# A minibinder interface on a TIGR00282 family metallophosphoesterase

An arginine projects from a helix of the target, a TIGR00282 family metallophosphoesterase, between a cluster of charged side chains and a nonpolar patch. A 64-residue minibinder is modelled against this surface. All structures and binding outcomes here come from prediction, and none has been measured.

Target sequence: MNILFIGDIFGRTGRNLLRDNLIKIIVENHIDFTIANGENSAGGVGITREIYEDLISYGIDVVTLGNHAWAQKKIFDFIGHADRMVRPANYPEGTPGNPYVIVEVKGKRIAVINMCGRVFMDCLECPFKTIDRILNEIEGKADIKILDFHAEATSEKIAMGWYLDGRITAVLGTHTHVQTADERILPKGTAYITDVGMTGPTNSVLGVKTDIIIKKFLTNLPCKFEAAEDNGQINGVILRIDDNNIATDIERLKII

Starting binder sequence: MKFGLTEEEKEILRIPADAFKSEEELREYNKKMRPINERFLKLYRATRSKEAAEEVLKRLEERR

That arginine is target Arg19, and the patch includes target Ile23, Ile26 and Val27. The binder meets the site through its second and third helices and adjoining loops. Each trial makes replacements in the binder and is compared with the baseline, the best design up to that point.

## Helix 2 and the charged cluster

In trial 1, Glu23→Ile is predicted to impair binding. Binder Glu23, early in helix 2, forms a salt bridge with target Arg15 that isoleucine cannot make. Losing this charge pair is a plausible cause, although the variant cannot be placed reliably on the target.

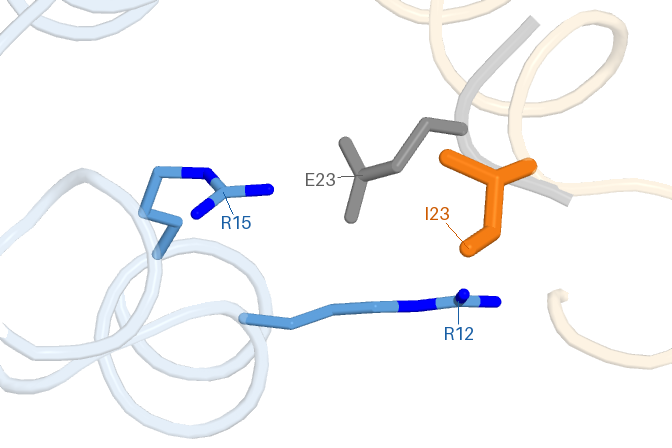
Glu23→Ile is overlaid on the earlier design's pose, with the old side chain in gray, the new one in orange, and target Arg12 and Arg15 in blue. Throughout, dashed lines are the polar contacts of just the one model drawn; the discussion ignores those that don't recur across predictions.

Trial 2, Asn30→Phe, also impairs predicted binding. From the middle of helix 2, the asparagine hydrogen-bonds to target Asp54 and Tyr58. The variant's position is uncertain, but a phenyl ring adds bulk and can supply neither bond.

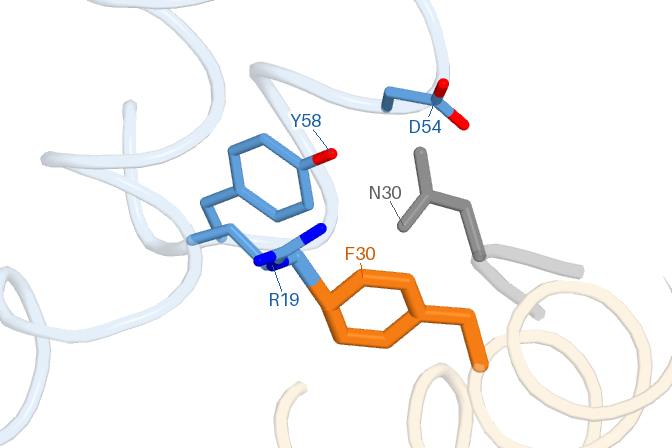
Asn30→Phe is shown with target Arg19, Asp54 and Tyr58.

Asn30→Leu, in trial 3, is predicted to impair binding severely. Again no dependable complex emerges. Leucine is close to asparagine in size, which suggests that target Asp54 and Tyr58 need a polar partner as well as a compact one. The starting design remains the baseline.

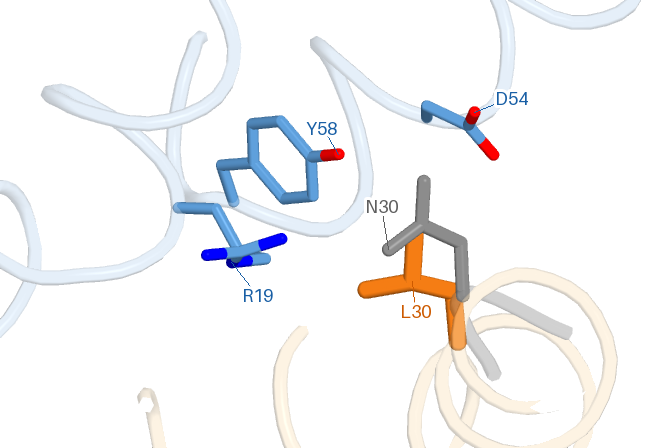
Asn30→Leu is shown beside target Arg19, Asp54 and Tyr58.

Trial 4, Leu26→Met/Leu60→Ile, leaves predicted binding essentially unchanged and is not carried forward. On helix 2, methionine rests against target Arg12 as leucine does. On helix 3, isoleucine trades packing with target Ile23 for a glancing contact with target Asp20. Both replacements preserve nonpolar character, which may be why the pair is tolerated.

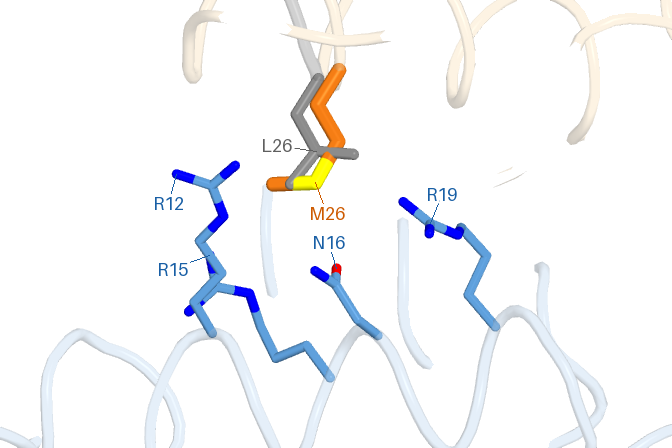
Leu26→Met is shown with target Arg12, Arg15, Asn16 and Arg19.

In trial 5, Leu26→Met/Tyr29→Gln is predicted to improve binding, and the pair enters the baseline. Binder Leu26 and Tyr29 lie against target Arg12 and Arg19, respectively, whereas the methionine only grazes target Asn16 and Arg19, and the glutamine grazes the latter. Elsewhere, binder Ala17 gains packing with target Asn16 and binder Met33 with target Arg19, while binder Tyr44 loses target Ile26. Removing the ring may let neighbours settle around the arginine, but neither replacement is tested alone.

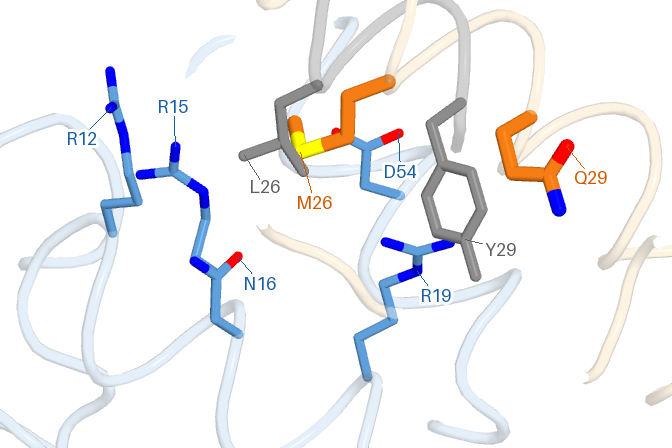
Leu26→Met/Tyr29→Gln is shown with target Arg12, Arg15, Asn16, Arg19 and Asp54.

## Helix 2 and its flanking loops

Predicted binding is impaired by Arg48→Met in trial 6. In the loop after helix 2, either side chain lies against target His30, but only arginine forms a salt bridge with target Asp32. That attraction appears to outweigh any repulsion from nearby target Lys106.

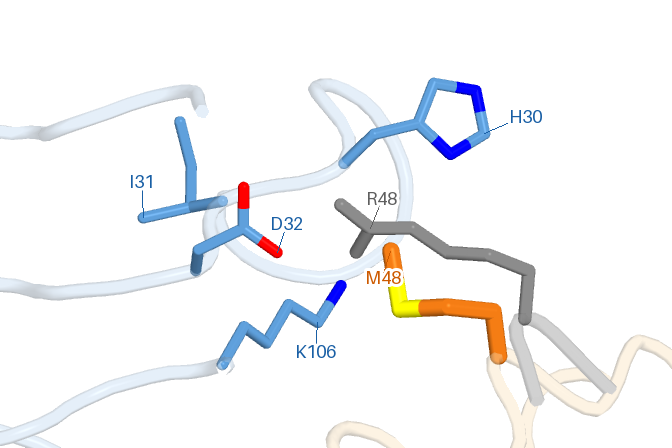
Arg48→Met is shown with target His30, Ile31, Asp32 and Lys106.

Trial 7, Asn30→Trp/Arg34→Gln, is predicted to impair binding greatly. In the baseline, binder Asn30 hydrogen-bonds to target Arg19, Asp54 and Tyr58, and binder Arg34, one turn along, rests on target Ser57. The variant has no well-defined placement. Disruption of the asparagine's network would fit trials 2 and 3, though the glutamine may contribute.

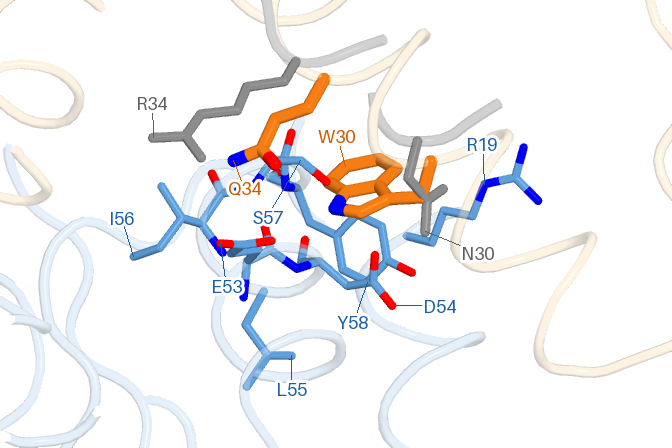
Asn30→Trp/Arg34→Gln is overlaid on the earlier design's pose, near target Arg19, Asp54, Ser57 and Tyr58.

With Arg34→Phe/Phe40→Trp, trial 8 sharply impairs predicted binding. The original arginine meets target Ser57, and binder Phe40, later in helix 2, covers target Ile23 and Val27. The new rings may fit poorly, but without a trustworthy model of the complex neither can be singled out.

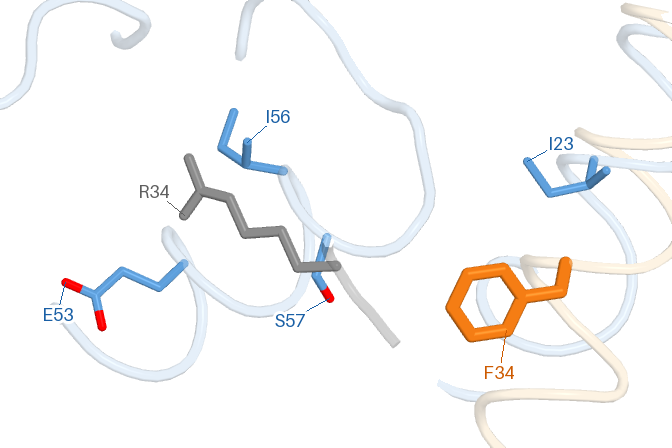
Arg34→Phe is overlaid on the earlier design's pose, with target Ile23, Glu53, Ile56 and Ser57.

Trial 9 combines Met33→Tyr/Arg34→Ile/Tyr44→Leu/Arg45→Ser and is predicted to impair binding severely. Along helix 2, the original methionine contacts target Arg19, binder Arg34 meets target Ser57, and the tyrosine lies on target Val27 and hydrogen-bonds to its backbone. Binder Arg45 pairs with target Asp61. The new contacts are unresolved, but leucine cannot supply that hydrogen bond, nor serine the salt bridge.

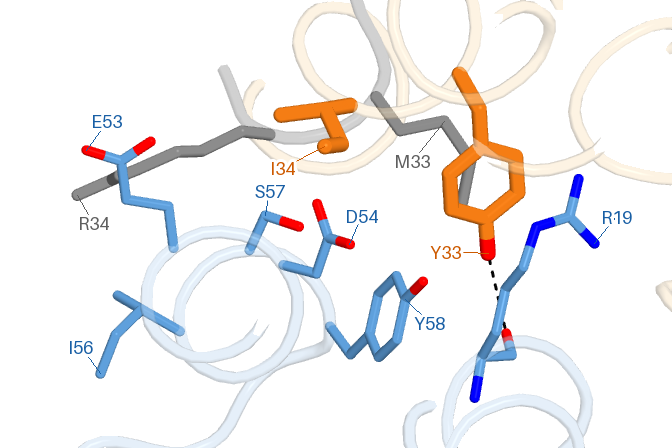
Met33→Tyr/Arg34→Ile is shown with target Arg19, Glu53, Asp54, Ile56, Ser57 and Tyr58.

In trial 10, Phe20→Lys/Arg63→Lys strongly impairs predicted binding. Binder Phe20, in the loop before helix 2, brushes target Arg19. Binder Arg63, on helix 3, bonds to that residue's backbone and pairs with target Asp20. No reliable arrangement is found for the variant. Added positive charge near the target arginine, or loss of the binder's branched guanidinium group, could be responsible.

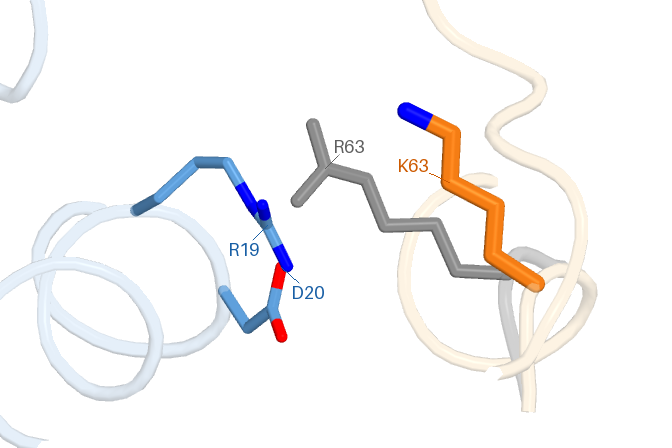
Arg63→Lys is shown beside target Arg19 and Asp20.

## Helices 2 and 3 at the nonpolar patch

Asn37→Val, in trial 11, is predicted to improve binding greatly and joins the baseline. The helix 2 asparagine lies against target Ile23 and hydrogen-bonds to the backbone of target Ser57, whereas valine only skims target Ile23, Ser57, Tyr58 and Gly59. These local contacts do not explain the gain. Adjustments elsewhere may help, as binder Phe20 now packs against target Arg19 and binder Arg45 bonds to the backbone of target Ile31.

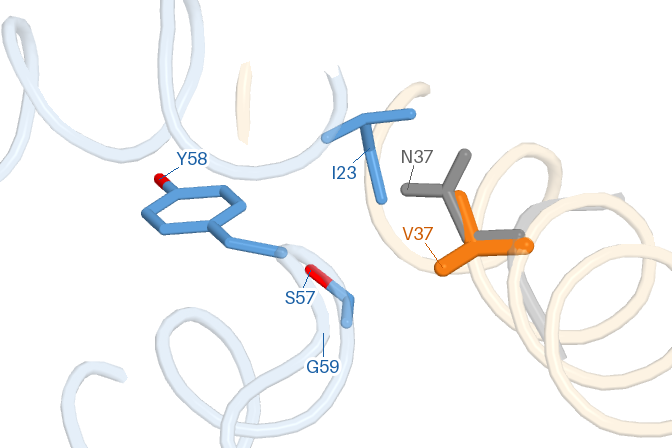
Asn37→Val is shown with target Ile23, Ser57, Tyr58 and Gly59.

Trial 12, Leu60→Ile, makes no appreciable difference to predicted binding, so the baseline stands. Both isomers reach target Ile23 from helix 3 and seem to cover it comparably, although binder Arg45 loses its bond to target Ile31.

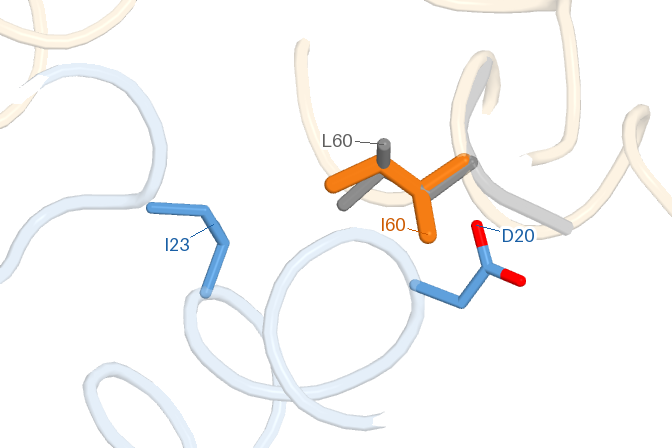
Leu60→Ile is shown beside target Asp20 and Ile23.

In trial 13, Phe3→Leu/Val37→Asn/Leu60→Ile/Glu61→Asp is predicted to improve binding, and all four are carried forward. Binder position 3, in a loop, has no persistent target contact before or after, and position 60 stays on target Ile23. The restored asparagine recovers its packing with target Ile23 and its bond to the target Ser57 backbone. On helix 3, aspartate forms a salt bridge with target Lys24 that the baseline glutamate lacks. These polar contacts may help, but credit cannot be assigned, particularly as trial 11 favors valine in a different background.

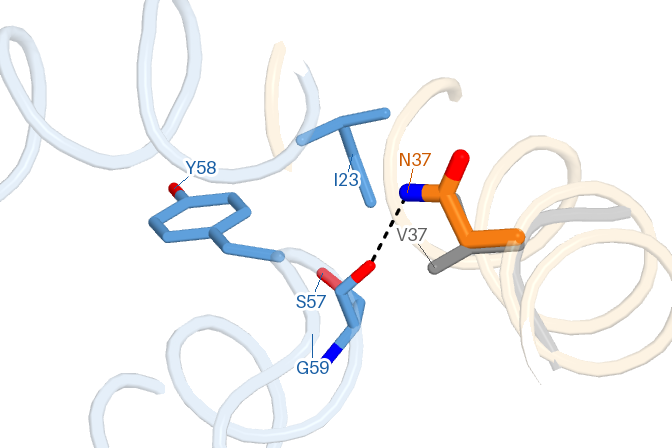
Val37→Asn is shown with target Ile23, Ser57, Tyr58 and Gly59.

## The surroundings of target Arg19

Trial 14, Pro16→Lys/Asp61→Glu, is predicted to impair binding. The loop proline lightly contacts target Arg19 and Asp20, while lysine rests against the latter. Glutamate loses the salt bridge to target Lys24, and binder Arg45 loses hydrogen bonds to target Ile31 and Lys106. These losses, or a looser loop without proline, could account for the result.

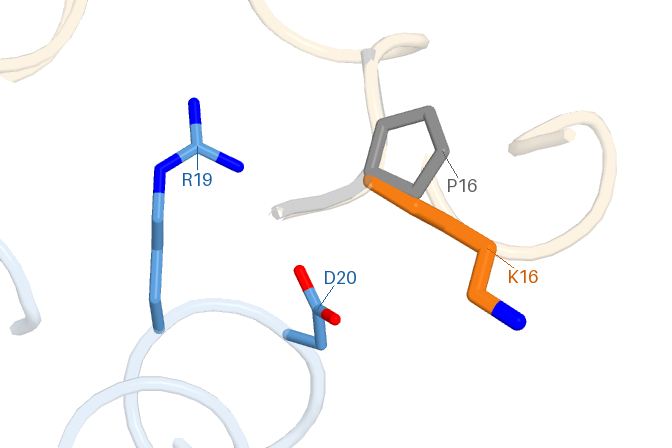
Pro16→Lys is shown beside target Arg19 and Asp20.

Met26→Glu/Ala52→Ile impairs predicted binding in trial 15. Binder position 26 leaves target Arg19 for a salt bridge with target Arg12 and a hydrogen bond to target Asn16. Position 52, on helix 3, makes no lasting contact in either form. Despite other gains, binder Glu23 loses its bridge to target Arg15 and binder Arg27 loses target Glu50, so the new charge pair may come at its neighbours' expense.

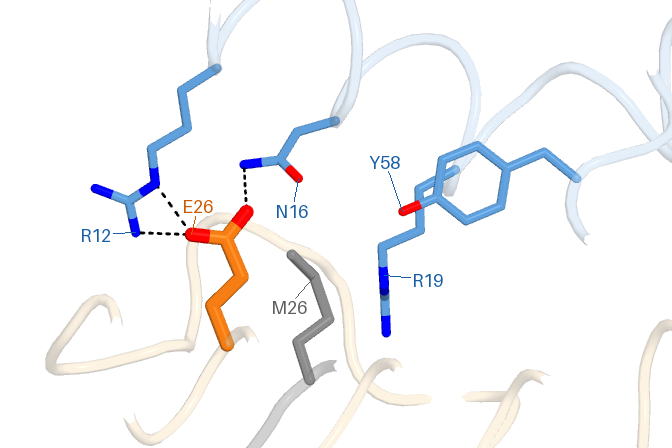
Met26→Glu is shown with target Arg12, Asn16, Arg19 and Tyr58.

In trial 16, Phe20→Glu/Met26→Gln/Asn37→Val/Asp61→Glu is predicted to impair binding severely. Binder positions 20 and 26 give up their packing on target Arg19, position 37 its bond to target Ser57, and position 61 its bridge to target Lys24. Binder Ile15 and Ala17 also lose backbone hydrogen bonds to target Arg19 and Asp20, respectively. Since valine alone is favorable in trial 11, loosening around the arginine is a plausible, though unisolated, cause.

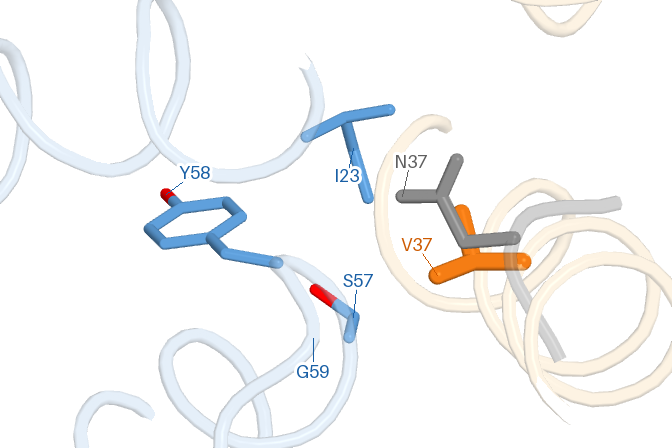
Asn37→Val is shown among target Ile23, Ser57, Tyr58 and Gly59.

## The whole interface

The best design is that of trial 13, which carries Phe3→Leu/Leu26→Met/Tyr29→Gln/Leu60→Ile/Glu61→Asp. Its interface is confidently modelled, and its predicted binding is much improved over the start.

Final binder sequence: MKLGLTEEEKEILRIPADAFKSEEEMREQNKKMRPINERFLKLYRATRSKEAAEEVLKRIDERR

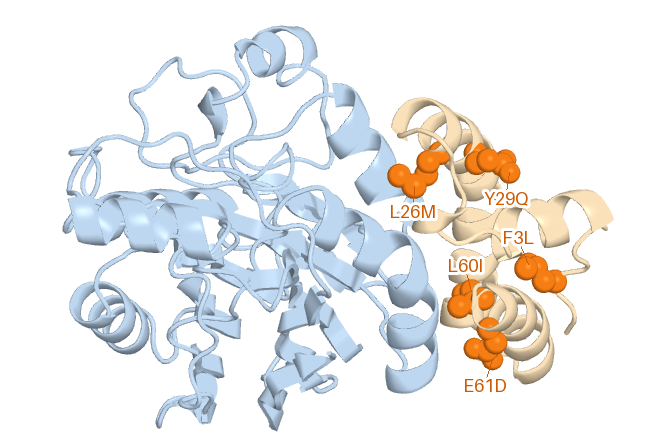
The final complex is shown with the target in pale blue, the binder in pale orange, and side chains that differ from the start as orange spheres.

The predictions favor a binder that flanks target Arg19 with nonpolar side chains, here Phe20 and Met26, and places a small polar amide at position 30 to bond with target Arg19, Asp54 and Tyr58. They favor hydrophobic cover for the target's Ile23, Ile26 and Val27, supplied by binder Phe40, Leu41, Tyr44, Leu57 and either leucine or isoleucine at 60. Binder position 37 accepts valine or asparagine, depending on context.

Around the edges, the favored designs match charges: binder Glu23 with target Arg12 and Arg15, binder Arg45 with target Asp61, binder Arg48 with target Asp32, and binder Asp61 with target Lys24. The predictions most directly disfavor nonpolar replacements at binder positions 23, 30 and 48. On the evidence of combined replacements only, they also disfavor a charge at binder position 20 and the removal of binder Arg34.